# Tuning a minibinder against an Eikenella DUF2188 protein

The target was a DUF2188 domain-containing protein from Eikenella.

Target sequence: MKTIYLAQAFAFEVKKGKATKKLLNEQPIQYASADQAISRARRMAETKAGAIAIAQQYDEATGEAGDYEVLWQGGTLPQGLVED

Starting minibinder: QLILFYLKKFFGKKEARTYLIIVINAEGIVKQSDKAPDLKEALDELKAAAKGGPTASEFRRAMKNVERAFFKFMEEQQNQ

Predicted starting complex, target first:
């Protein structure tokens, strides 16, 4: 089992100079630690519609996902991404 | 969104959320990078399966392919 730490931002789609209600998923970025992912996600949320930081376990031998933890979240996130 | 619908239909609540996180991450990667062609192909096949009204077996297979391509891509980034 390995753990990767990710931060991902979400931006409202812009059409004809106007933001729509559609969220676009930006490329997630890996960080060396949970604290780095959290710090970056907080900064992303300052200028983007939303952001999330995640610790994701995976089995490097099989490529299968293990448990995850939401380290931080802010702003507007895609439907279903976090628990109600 | 069709993918979320089938995740909830074919997986337990906890598994469905894990896979949704992976799909959302994968969409961000393929939209902003052309360095993940295998992940893009797997993701496109998952979306096509969802549009076609998949069986549980068909959807699980497509989702597993996305899962494997995603972690392969993430490992390759670590080696950069």
């Amino acid at each position: 089992m390995k753990t990767i730490y990710l931060a991902q931002a979400f931006a409202f789609e812009v059409k004809k100079g106007k933001a729509t209600k559609k969220l676009l998923n930006e490329q997630p970025i890996q960080y060396a630690s949970a604290d780095q992912a959290i710090s970056r996600a907080r900064r992303m949320a300052e200028t983007k519609a939303g952001a999330i930081a995640i610790a994701q376990q995976y089995d490097e031998a099989t490529g299968e996902a293990g448990d995850y933890e939401v380290l931080w979240q802010g702003g507007t996130l895609p439907q279903g991404l976090v628990e109600d | 969104q069709l993918i979320l619908f089938y995740l909830k239909k074919f997986f337990g609540k906890k598994e469905a959320r894990t896979y949704l996180i992976i799909v959302i991450n994968a969409e961000g990667i393929v939209k902003q990078s052309d360095k993940a062609p295998d992940l893009k192909e797997a993701l496109d096949e998952l979306k096509a399966a969802a549009k076609g009204g998949p069986t549980a077996s068909e959807f699980r297979r497509a989702m597993k392919n996305v899962e494997r391509a995603f972690f392969k891509f993430m490992e390759e980034q670590q080696n950069q």

All structures and changes in binding described here came from computation, not from experiment.

## The middle of helix 2 and the end of helix 4

The first variant, I21L with E75P, was flagged for lower predicted affinity and dropped. The binder's L21 touched the same target residues as isoleucine had: I54, Y68 and L81. On helix 4, P75 lost the hydrogen bond to target Y58, and neighboring M74 lost contact with target I4 and Q30. Proline disrupts helices, making it the likelier culprit, though neither mutation was tested alone.

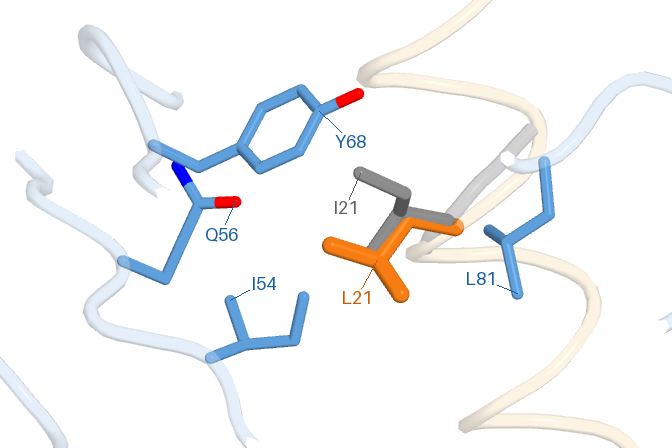
I21L beside target I54, Y68 and L81, with the old side chain in gray, the new one in orange and target residues in blue. The close-ups each come from a single predicted structure, whose polar contacts are dashed; the discussion ignores those that don't recur across predictions.

Next to the parent sequence, still the starting design, the L20K and E75K variant was predicted to bind far worse and was discarded. It could not be placed reliably on the target. The original L20 had rested against target G80 and E75 had hydrogen-bonded to target Y58, roles that lysine may fill poorly.

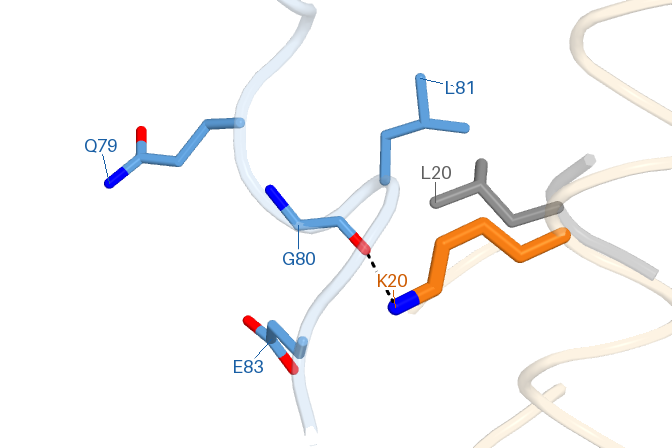
L20K near target Q79, G80, L81 and E83.

Once N25Q was in the binder, predicted affinity was much higher, and this variant became the parent sequence. Glutamine kept the contact with target P28 and added target Q8, although binder R17 lost touch with target V82. One extra methylene probably let the polar side chain reach farther across the target's strands.

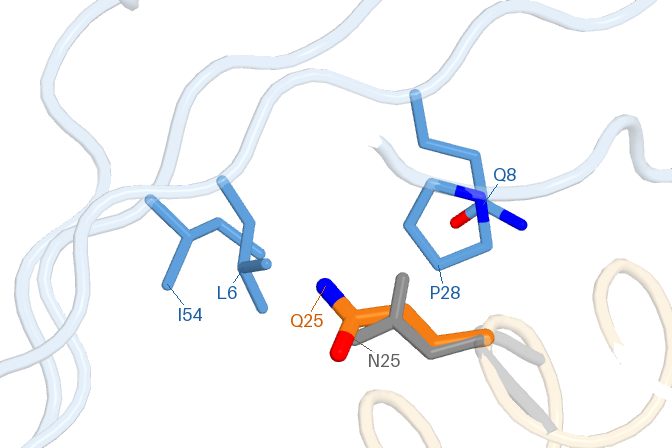
N25Q among target L6, Q8, P28 and I54.

Introducing F70P sharply decreased predicted affinity, so it was not kept. The binder's F70 had only grazed target L6, and proline made no lasting contact. Elsewhere, contacts shifted on both helices: binder E75 gained a salt bridge to target K2, while binder I24 lost its backbone hydrogen bond to target N25. This suggests that proline distorted the binder itself.

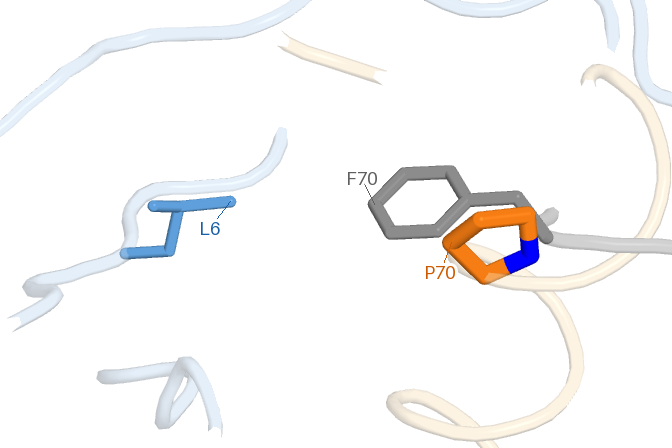
F70P next to target L6.

## Helix 2 along the target's strands and C-terminal loop

The L4K and R17L variant registered no real change in computed affinity and was left behind. On helix 1, K4 gained a hydrogen bond to the backbone of target Q79. On helix 2, L17 stayed against target Y68 and E83 but lost arginine's bond to the backbone of target L81. The gains and losses may have canceled.

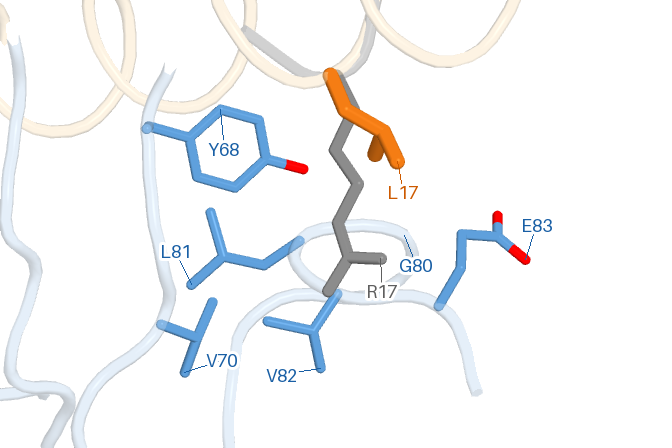
R17L beside target Y68, L81 and E83.

Compared with the parent sequence, the K8R and Q25M variant was expected to bind about equally well, and it was not adopted. The binder's R8 only brushed target G80. Its M25 kept target P28 and exchanged Q8 for the target's nonpolar L6 and I54, apparently an even trade.

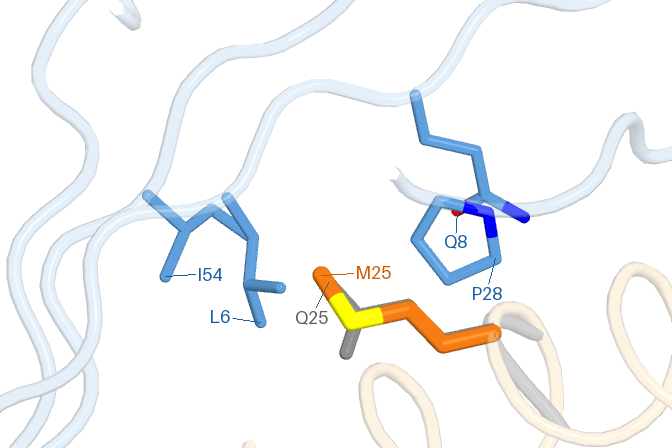
Q25M among target L6, Q8, P28 and I54.

With I21F in the sequence, modelled affinity was lower, so isoleucine stayed. The ring still met target I54 and L81 but lost Y68, and binder Q25 slipped off target Q8. This hydrophobic patch seemed to suit a compact, branched side chain better than a broad ring.

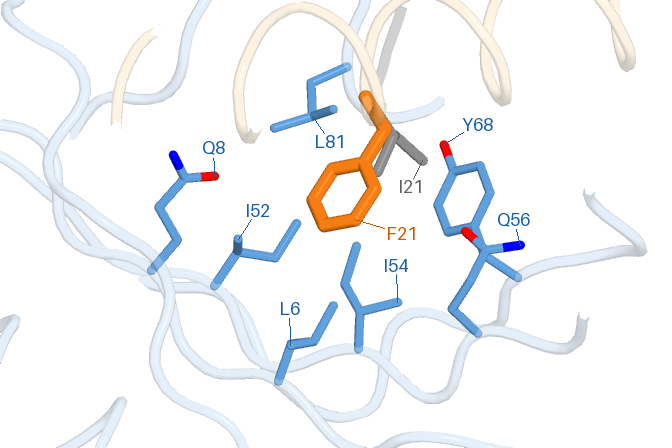
I21F surrounded by target residues including Q8, I54, Y68 and L81.

## Helix 4 and the polar edges

Introducing F71W and M74W together greatly reduced predicted affinity, and both were rejected. The binder's W71 retained target I4, Q56, Y58 and A65 and added G63. Its W74 added target P28 but lost the backbone hydrogen bond to target Q30. The two tryptophans may have been too bulky for helix 4 to sit well, despite touching more of the target.

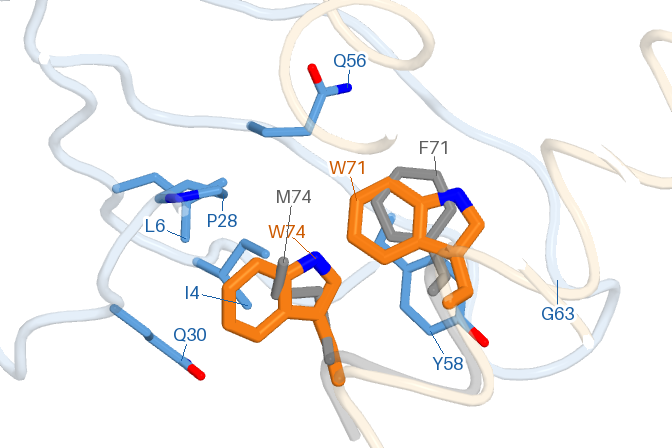
F71W and M74W against target I4, L6, P28, Q30, Q56, Y58 and G63.

For Q32H with Q77E, the affinity prediction came back higher, and both joined the parent sequence. The binder's H32 remained against target E26 and Q27, while its hydrogen bond moved from the backbone of target Q27 to that of N25. Its E77 turned a glancing contact with target Q30 into a hydrogen bond. Either polar adjustment could have supplied the gain.

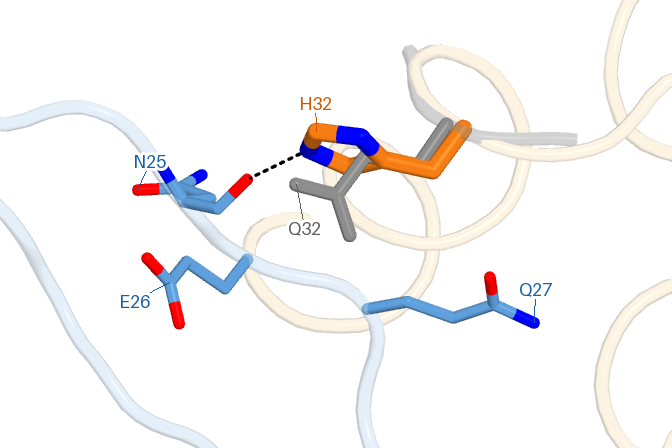
Q32H beside target N25, E26 and Q27.

Against this new parent sequence, the K14R and E77Q variant was predicted to bind about the same and was set aside. Where lysine had scarcely reached the target, R14 formed a salt bridge with target D67, lay against target Y68 and hydrogen-bonded to its backbone. Reverting binder position 77 gave up the bond to target Q30, plausibly offsetting that benefit.

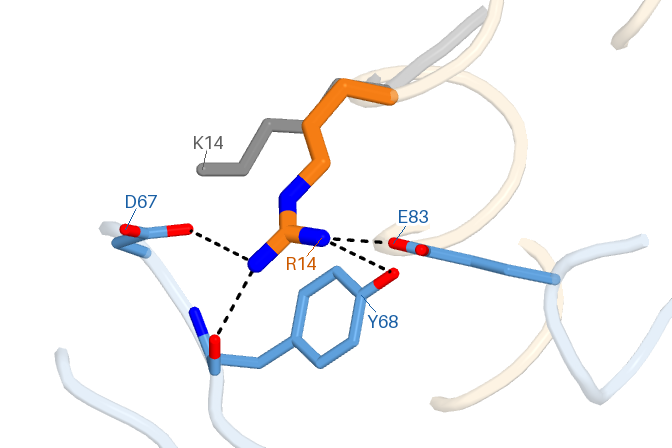
K14R near target D67, Y68 and E83.

Once K14R and I24V were in place together, predicted affinity rose, and both were carried forward. The binder's R14 made the same contacts with target D67 and Y68, this time with binder E77 retained. The smaller V24 lost target P78 but kept its packing against target F10 and L81 and its backbone hydrogen bonds to target Q8 and N25. Arginine offers the more obvious explanation, but valine may have contributed.

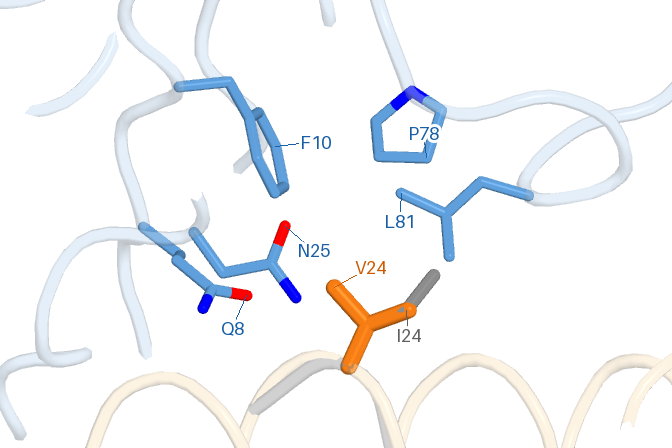
I24V among target Q8, F10, N25, P78 and L81.

## Where both helices cross the target's strands and loops

Adding Q25L and F71I cut predicted affinity steeply, and the pair was dropped. The binder's L25 touched target L6, Q8 and I54 as well as P28, but its I71 lost the target's I4, Q56 and E64. Binder R14 also lost its hold on target D67 and Y68. A reasonable inference is that extra packing at position 25 could not replace the reach of the phenylalanine ring.

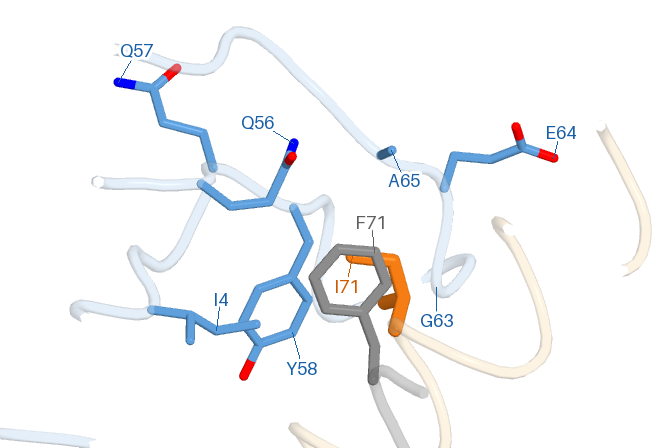
F71I facing target I4, Q56, Y58, G63, E64 and A65.

Relative to the parent sequence, the R17L and G28Q variant was modelled as binding far worse and went no further. No dependable bound structure emerged. The binder's R17 had formed a salt bridge with target E83, while its G28 had sat lightly against target Q8 and the stretch from N25 to P28. Since R17L had been tolerated in an earlier background, crowding at position 28 was the stronger suspect.

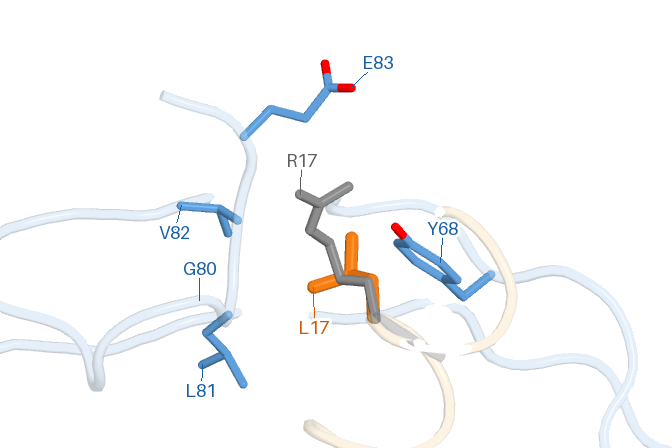
R17L, with the variant overlaid on the earlier design's pose, near target Y68, G80, L81, V82 and E83.

With R68K in the binder, expected affinity was essentially unchanged, so arginine remained. Lysine gave up the salt bridge to target E64 and only skimmed target T62 and G63, while binder E67 picked up contacts with target E64 and A65. Either the salt bridge mattered little or the neighbor compensated.

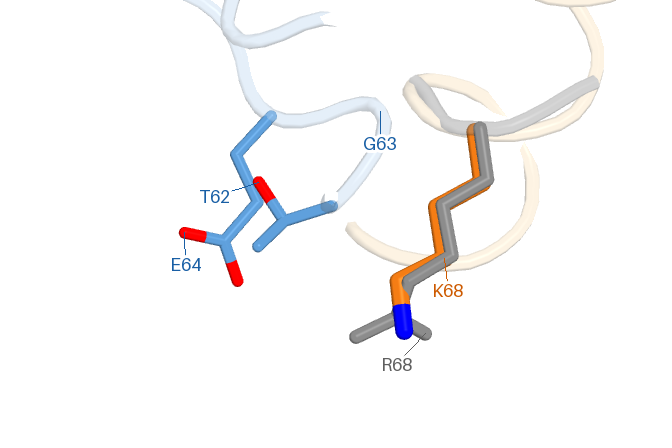
R68K beside target T62, G63 and E64.

Introducing I21F into the updated parent sequence decreased predicted affinity, and it was again rejected. This time the ring kept target I54, Y68 and L81 and added I52 and V70. However, binder R17 lost its bond to the backbone of target G80, and binder R68 came away from target G63. The ring's own contacts did not explain the decline, but both attempts disturbed other parts of the interface.

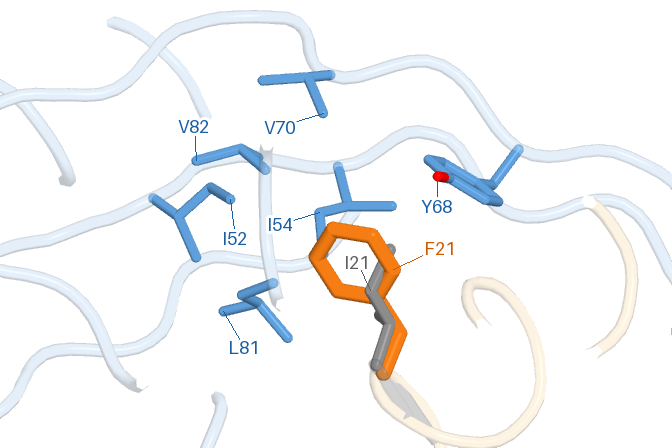
I21F among target I52, I54, Y68, V70 and L81.

The L20M and E67F variant was flagged for a large drop in predicted affinity and discarded. The binder's M20 preserved contact with target G80 and L81. Its F67 leaned on target A65 but could not reproduce glutamate's hydrogen bond to that backbone, and binder R14 disengaged from target D67 and Y68. Those lost polar interactions were a plausible cause.

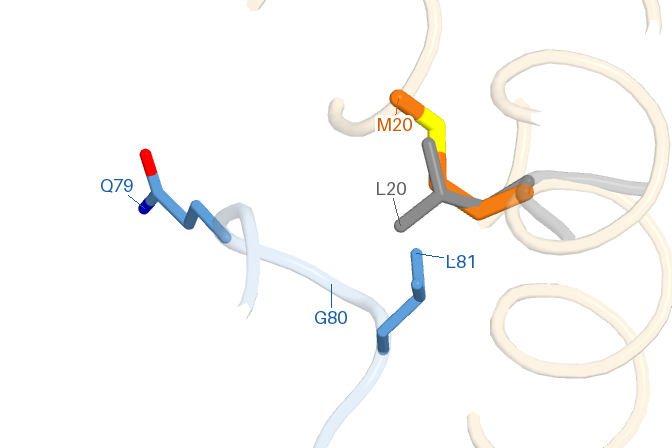
L20M next to target Q79, G80 and L81.

Set beside the parent sequence, the E27H and G28M variant was predicted to bind much worse and was not retained. The binder's H27 lost the hydrogen bond to target N25, which binder M28 now pressed against. Farther along helix 2, V24 lost its backbone bond to target Q8, and L20 left target G80 and L81. A long side chain in place of glycine may have pried the helix away.

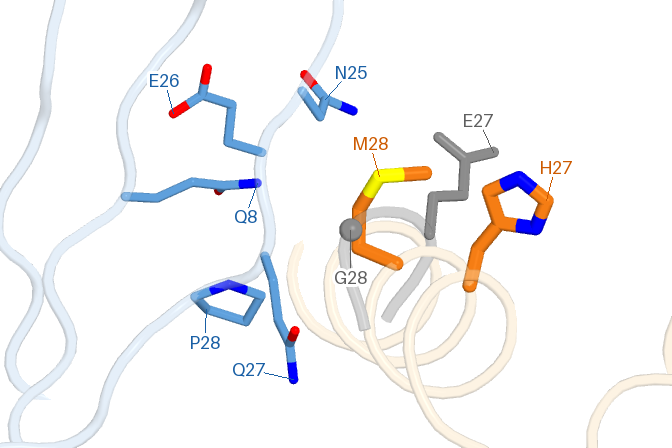
G28M and E27H near target Q8, N25, E26, Q27 and P28.

## The whole interface

The best design carried K14R, I24V, N25Q, Q32H and Q77E. It was predicted to bind far better than the starting design, with a confidently modelled interface.

Final sequence: QLILFYLKKFFGKREARTYLIIVVQAEGIVKHSDKAPDLKEALDELKAAAKGGPTASEFRRAMKNVERAFFKFMEEEQNQ

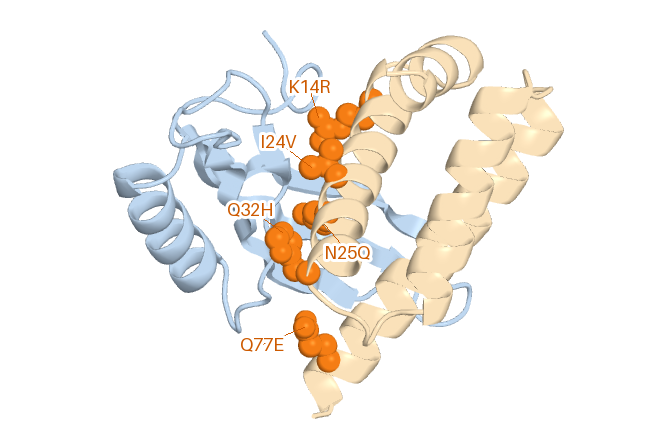
The final complex, with the target in pale blue, the binder in pale orange and side chains that differ from the start as orange spheres.

The predictions favored two helices with well-fitted nonpolar side chains. On binder helix 2, that meant isoleucine at 21 against target I54, Y68 and L81, flanked by the binder's aliphatic L20 and V24. Glutamine at binder position 25 was the only improvement isolated to one mutation. On helix 4, the preferred pair was F71, spanning target I4, Q56 and Y58, and M74, against target I4, L6 and Q30.

Around this core, the favored design supplied polar partners: binder R14 for target D67, binder H32 for the target N25 backbone, and glutamates at 27, 67, 75 and 77 for target N25, A65, Y58 and Q30, respectively. Binder positions 17 and 68 each tolerated a substitution in one variant.

The predictions argued against phenylalanine at binder position 21. They also disfavored prolines in helix 4, lysines at 20 and 75, resizing the side chains at 71 and 74, aromatic replacements for E27 or E67, and long side chains in place of G28, although most of those warnings came from paired mutations.